Reading a minibinder interface through its side chains

The target is a peptidoglycan DD-metalloendopeptidase family protein from a Gammaproteobacteria bacterium, possibly a single domain of it. The binder is a 73-residue minibinder.

Target sequence: MFEPILTTGNSIYMELSSANNAFEGLSETEIDAEVFNRIDKAGAIAGVGGYLENRSVYRDTELFQGDEERCIHIGVDVFMPAGTPIFAPLEAEVQSFANRQVSGDYGPVIILRHRLADFEFHSLYGHLTEASLEGLYDGKPVASGEKIAEIGPRPVNGNWTPHLHFQLIQDMQDYHGDYPGVVRPADVEFFKRNCPDPSMLIIR

Starting binder sequence: MLESVVEEVLKNPDLKKMSEEELKELFEELMGRELTKKEEKFVKSFYKIYKELEYDEKATYIIQMMANNLMNQ

Predicted complex (target, then binder):
Amino acid sequence: MFEPILTTGNSIYMELSSANNAFEGLSETEIDAEVFNRIDKAGAIAGVGGYLENRSVYRDTELFQGDEERCIHIGVDVFMPAGTPIFAPLEAEVQSFANRQVSGDYGPVIILRHRLADFEFHSLYGHLTEASLEGLYDGKPVASGEKIAEIGPRPVNGNWTPHLHFQLIQDMQDYHGDYPGVVRPADVEFFKRNCPDPSMLIIR
Amino acid sequence: MLESVVEEVLKNPDLKKMSEEELKELFEELMGRELTKKEEKFVKSFYKIYKELEYDEKATYIIQMMANNLMNQ
């Protein structure tokens, strides 16, 4: 049975596409304040950054840090306060994990393997607290609904506004403790197939 | 072809009442032929996943992912 990954409640769309440059030029503190102020003023508990958004306009801002050519988001971002608990949606085992302490990377990240009948897929949870990695090992069983992590604060989360990066991955390929979260436009067709839209599993 | 058949099956109002064999027969009817061994395995997984997830709306999404995965092999 599916369990909620995050506390359920009202959410607002947080437009992070290249058509919206509202965050351009803001400092880290100003970006964080703007994000959470919008959520609060809407009476919501979360802001949602969408799947397949082109984020090239923000690539050199404090909101996004990364490869200039890799600008298409292949997960969903859920903006909620640091410390927000994260729960496994289905029975799983830990496929891998890492503490990726490079600015703009995932920070602490967990990847779960799910098996349903003969079908296998993975879920990725990025920008976590460092404590979320305590006691993990490859193959560790995870029950459906088990608390697996918390949303992490700056800077340990990869130095991002607090949010969960959530992504589905069918084939992990040769990746372990990592998987691309933004990709080049030229690679989108492969990644759309391998990393389908995760919204139905995380947004209620 | 499989993805479109899966979409049609998921819309069937009697899906929750079907046995595994009835589901296989529905797939064969919609495909217009007998299923391959890969497709039979897919239908068995479809049935088990749908039952295991208690016909939850999110199970539809998992099954669609599974169908897409099979087509890309």

The site is largely hydrophobic, built from target Phe2, Phe119, Phe121, Leu168, Pro196, Met200 and Leu201, with polar Gln170 and positively charged Arg204 nearby. The binder's fourth helix lies against this surface, while its third meets target Leu116, Ala117 and Asp118. All structures here are predicted, and the outcomes are computed from them rather than measured. Each variant is made from the best design so far, called the baseline, and compared with it.

The first replacement is p.Tyr61Phe, in the fourth helix. Binder Tyr61 rests against target Leu168, Met200 and Leu201 and hydrogen-bonds to the backbone of target Asp197. The variant is predicted to outperform the starting design and becomes the baseline. Phe61 keeps the hydrophobic contacts without the hydrogen bond, and binder Glu57 gains a salt bridge with target Arg204. Burying a hydroxyl means stripping away its water, and perhaps the hydrogen bond does not repay that cost.

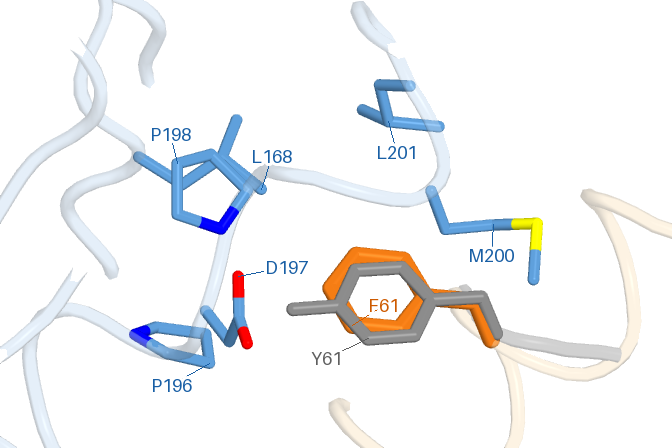
The p.Tyr61Phe replacement, with the old side chain in gray, the new one in orange and target residues including Leu168, Asp197, Met200 and Leu201 in blue. These views use one predicted model apiece and draw its polar contacts as dashes; a bond that most other predictions lack is treated as absent in the text.

Next, p.Glu57Trp puts a large aromatic side chain in place of the fourth-helix glutamate that pairs with target Arg204. In the prediction it appears inconsequential for binding, and the baseline stays. Trp57 lies against target Met200, binder Ala59 reaches target Phe2, and binder Phe61 adds contacts with target Phe2 and Phe121. The extra packing may roughly offset the lost salt bridge.

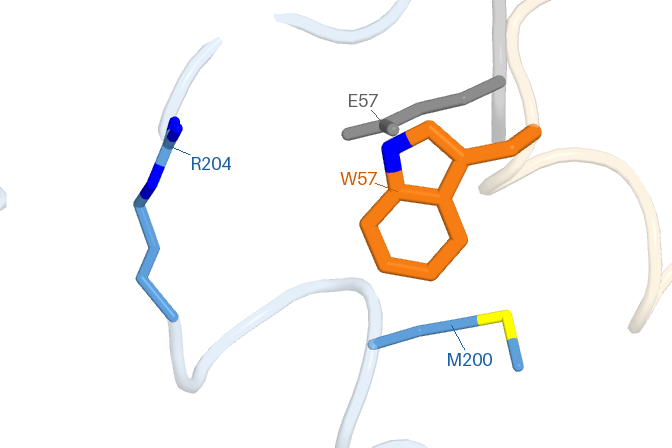
The p.Glu57Trp replacement with target Met200 and Arg204.

One position earlier, p.Asp56Glu lengthens an acidic side chain that only grazes target Phe2. Predicted binding trails that of the baseline, so Asp56 stays. Glu56 makes the same marginal contact, and binder Glu57 now meets target Met200. These contacts do not explain the decline.

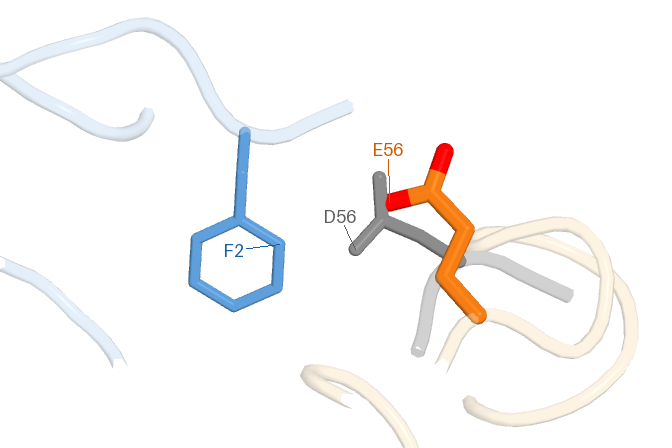
The p.Asp56Glu replacement with target Phe2.

The replacement p.Lys58Val alters a fourth-helix residue that lies against target Phe2 and Leu201. Per the model, it probably enhances recognition of the target, and it is carried forward. Val58 keeps both partners, binder Asp56 forms a salt bridge with target Arg204, and binder Glu57 meets target Met200. Meanwhile, binder Ile49 loses target Ala117, and binder Leu53 and Ile62 lose target Phe2. A compact hydrocarbon plausibly suits this patch better than lysine, whose positive charge sits close to target Arg204 in the starting design.

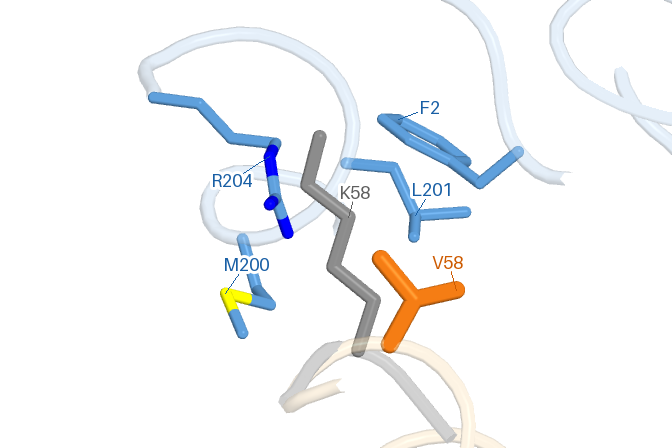
The p.Lys58Val replacement with target Phe2, Met200, Leu201 and Arg204.

In the third helix, p.Ser45Thr adds a methyl group to a residue that brushes target Ala117 and Asp118. When it is introduced into the baseline, modelled binding weakens, so serine is retained. Thr45 skims target Leu116 through Phe119 without settling against any of them. Threonine's branched side chain is generally less comfortable in a helix, but the contacts offer no clear cause.

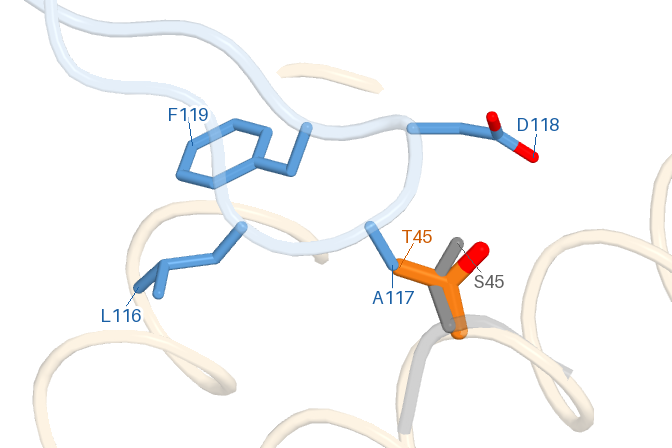
The p.Ser45Thr replacement with target Leu116, Ala117, Asp118 and Phe119.

The next variant combines p.Glu57Asp, p.Val58Ala and p.Asn69Asp, all in the fourth helix. In the baseline, Glu57 touches target Met200, Val58 touches target Phe2 and Leu201, and Asn69 touches target Phe119 and Gln170. The set seems to hurt predicted binding severely and is dropped. Both aspartates keep their predecessors' partners, but Ala58 no longer reaches target Leu201. Binder Asp56 loses its salt bridge and binder Leu53 its contact with target Met1. Binder Ile49 and Ile62 regain target Ala117 and Phe2, respectively, and binder Asn68 hydrogen-bonds to the backbone of target Arg193. Thinner packing at position 58 could contribute, as could a new charge beside target Phe119, but the effects cannot be separated.

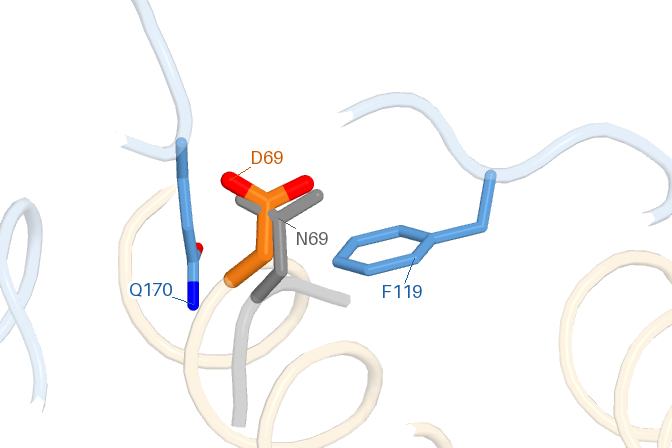
The p.Asn69Asp replacement with target Phe119 and Gln170.

In the loop before the fourth helix, p.Tyr55Asp replaces a tyrosine that has no consistent contact with the target. It appears beneficial to computed binding and joins the baseline. Asp55 forms a salt bridge with target Arg204, while binder Asp56 gives up its own. Binder Val58 takes over from Glu57 against target Met200, and binder Asn68 hydrogen-bonds to the backbone of target Arg193. Since the salt bridge simply changes hands, position 55 may be the better place from which to present a negative charge.

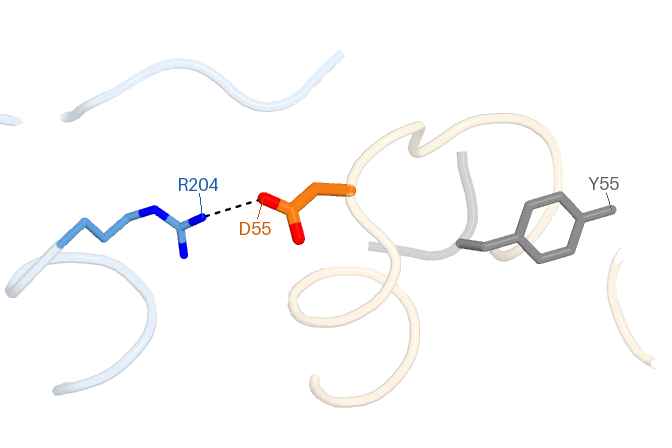
The p.Tyr55Asp replacement with target Arg204, the old binder laid onto the new pose.

Another variant brings together p.Lys48Glu in the third helix with p.Asn69Lys and p.Asn72His in the fourth. Lys48 leans on target Ala117, Asn69 contacts target Phe119 and hydrogen-bonds to target Gln170, and Asn72 just reaches target Arg193. Predicted binding surpasses that of the baseline, and all three are kept. Glu48 still meets target Ala117. Lys69 lies along target Phe119 and Gln170 but hydrogen-bonds to the backbone of target Glu120, and His72 settles against target Arg193. The backbone of binder Met65 gains a hydrogen bond to target Gln170, while binder Asn68 loses its bond to target Arg193. Lysine's reach and histidine's broad ring may fit this end of the site better, though no single replacement can take the credit.

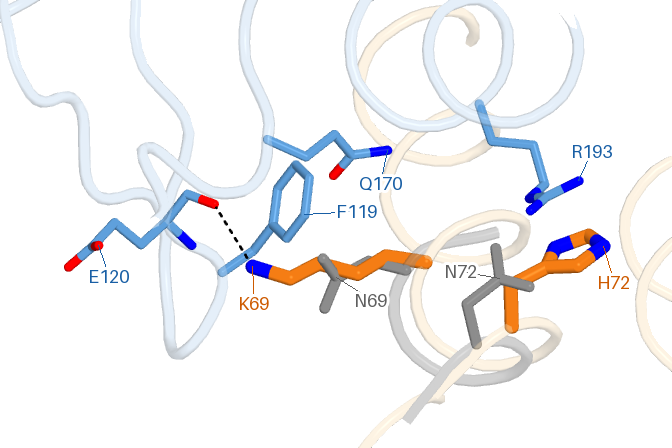
The p.Asn69Lys and p.Asn72His replacements with target Phe119, Glu120, Gln170 and Arg193.

The replacement p.Glu52Gln removes the charge from a third-helix residue in faint contact with target Leu116. Per the model, it probably leaves recognition intact, and it is not adopted. Gln52 is just as peripheral, which suggests that this charge matters little.

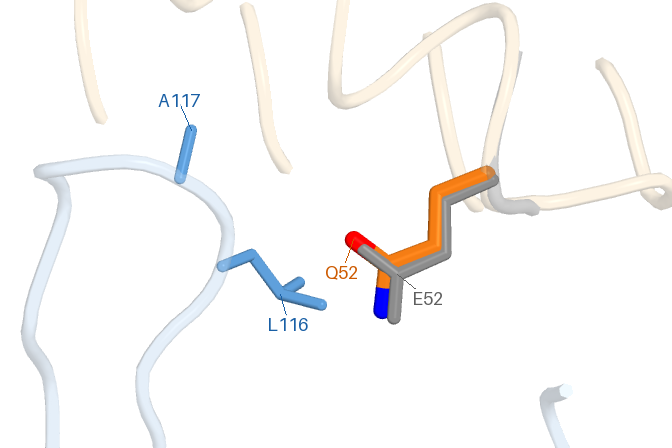
The p.Glu52Gln replacement with target Leu116 and Ala117.

With p.Val58Thr, a hydroxyl replaces one methyl of the valine resting on target Phe2 and Leu201. When it enters the baseline, predicted binding is greatly weakened, so valine stays. Thr58 contacts target Met1 and Phe2 and loses Leu201. The salt bridge from binder Asp55 to target Arg204 disappears, as does the contact of binder Glu54 with target Met1. Binder Ile49, Glu57 and Phe61 pick up target Ala117, Met200 and Phe2, respectively. Because threonine and valine are so alike in shape, polarity is the likely problem. That reading fits valine's advantage over lysine, while the alanine-containing variant hints that size matters too.

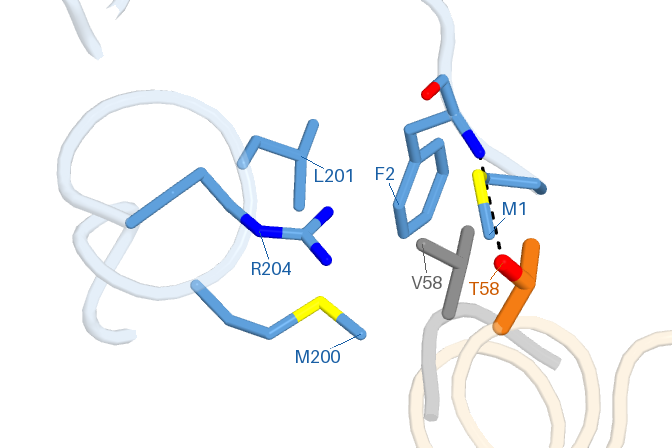
The p.Val58Thr replacement with target Met1, Phe2, Met200, Leu201 and Arg204.

Next come p.Lys44Arg and p.Ser45Thr in the third helix, together with p.Met66His in the fourth. Lys44 has no stable partner on the target, Ser45 grazes target Ala117 and Asp118, and Met66 lies against target Phe119. The combination seems neutral for predicted binding, and the baseline stands. Arg44 brushes target Asp118, Thr45 rests on target Ala117, and His66 keeps the contact with target Phe119. Histidine's ring may be an adequate substitute for methionine, although opposing effects could also be cancelling.

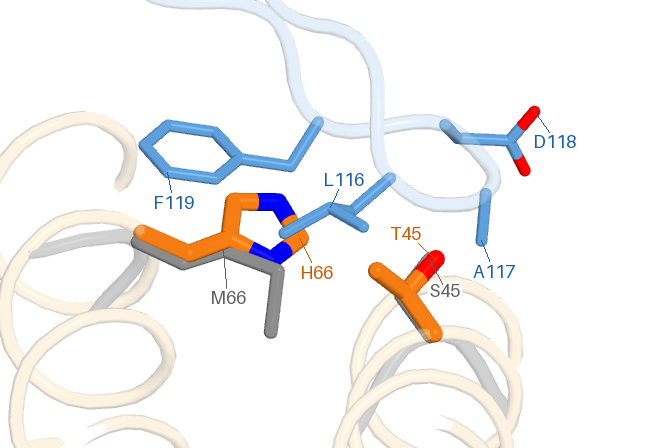
The p.Ser45Thr and p.Met66His replacements with target Leu116, Ala117, Asp118 and Phe119.

Taken alone, p.Lys44Arg exchanges one positive side chain for another where the lysine makes no lasting target contact. It appears inconsequential for modelled binding and is not kept. Arg44 finds no steady partner either, which probably explains the indifference.

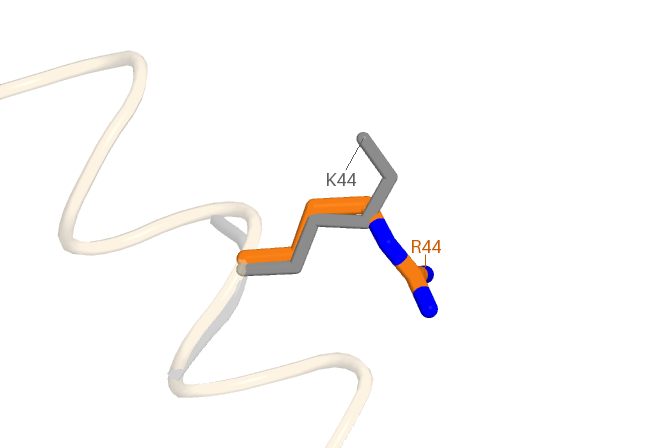
The p.Lys44Arg replacement, with no target residue near enough to be drawn.

A further variant carries p.Ser19Thr, p.Ser45Thr and p.Glu52Gln. Ser19 sits in a loop that does not engage the target, while Ser45 lightly touches target Ala117 and Asp118, and Glu52 skims target Leu116. Computed binding resembles that of the baseline, which is unchanged. Thr19 stays out of contact, and Thr45 and Gln52 brush a little more of the same target stretch. The earlier penalty for p.Ser45Thr shows in neither combination, so it may depend on the surrounding sequence.

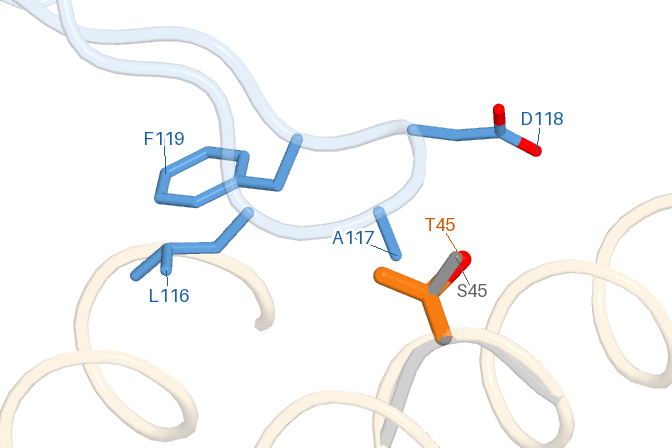
The p.Ser45Thr replacement beside the target stretch from Leu116 to Phe119.

In the loop between the third and fourth helices, p.Glu54Phe replaces a glutamate lying against target Met1. Per the model, it probably impairs recognition, and Glu54 remains. Phe54 touches the same methionine and gains no new partner. The contacts leave the cause open, though the ring may bury too little surface to justify losing a well-hydrated charge.

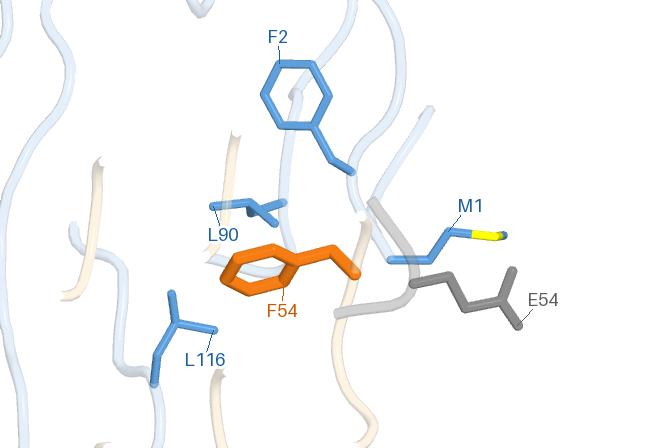
The p.Glu54Phe replacement with target Met1, Phe2, Leu90 and Leu116.

The set p.Glu52Val, p.Leu53Asp and p.Met66Arg spans the third helix, the loop and the fourth helix. Glu52 grazes target Leu116, Leu53 rests on target Met1, and Met66 rests on target Phe119. When the set is introduced, predicted binding weakens sharply, and it is discarded. Val52 and Asp53 have no steady target contact, whereas Arg66 keeps target Phe119 and adds a salt bridge with target Asp118. The binder shifts, so that its Glu48, Ile49 and Glu54 lose target Ala117, Leu116 and Met1, respectively. Binder Asp55 now meets target Met1 and hydrogen-bonds to its backbone, and binder Glu57 meets target Phe2. Losing the leucine's packing or forming the new ion pair might drive the shift, but no replacement is isolated here.

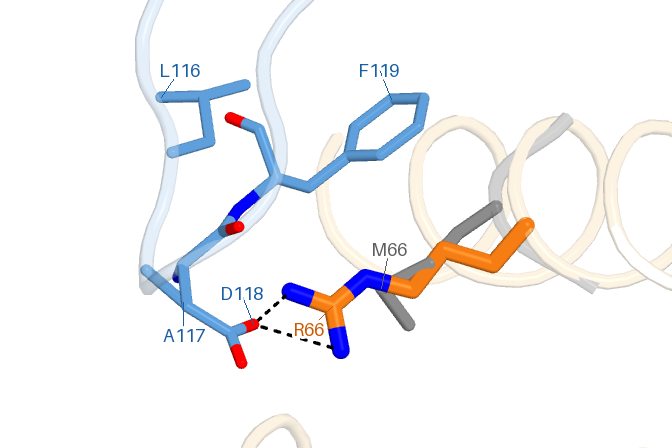
The p.Met66Arg replacement with target Leu116, Ala117, Asp118 and Phe119.

The best design overall carries p.Lys48Glu, p.Tyr55Asp, p.Lys58Val, p.Tyr61Phe, p.Asn69Lys and p.Asn72His. Its predicted binding is far better than that of the starting design, and its interface is modelled with confidence.

Final binder sequence: MLESVVEEVLKNPDLKKMSEEELKELFEELMGRELTKKEEKFVKSFYEIYKELEDDEVATFIIQMMANKLMHQ

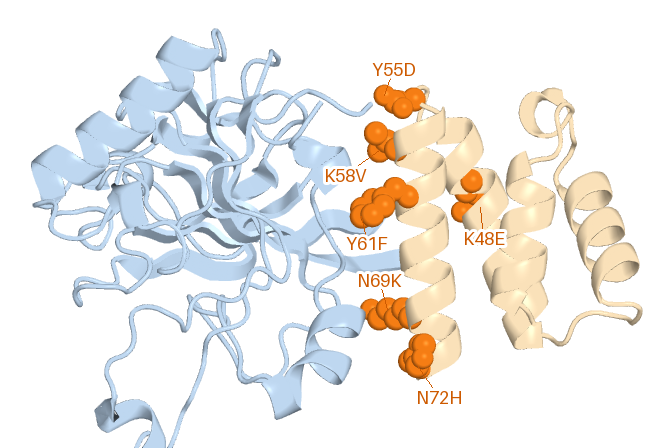
The whole final complex, with the target in pale blue, the binder in pale orange and side chains that differ from the start as orange spheres.

Against this target, the predictions favor a hydrophobic face on the binder's fourth helix. The best-supported choices are Val58 against target Phe2 and Leu201, and Phe61 against target Leu168, Met200 and Leu201. Binder Ile62, Met65 and Met66 continue that face around target Phe119, while binder Ile49 and Leu53 cover target Leu116 and Met1, though none of these is tested alone. Around this core, the predictions favor an aspartate at binder position 55 to pair with target Arg204. They also favor Glu48, Lys69 and His72 as a group, with the lysine reaching the backbone of target Glu120 and the histidine resting on target Arg193.

The clearest thing the predictions disfavor is a polar side chain at binder position 58. They also argue against Phe54, Glu56 and the combinations that shrink position 58 or put charges at positions 53 and 66. Conservative replacements at the binder's peripheral positions 44, 45 and 52 offer no predicted gain.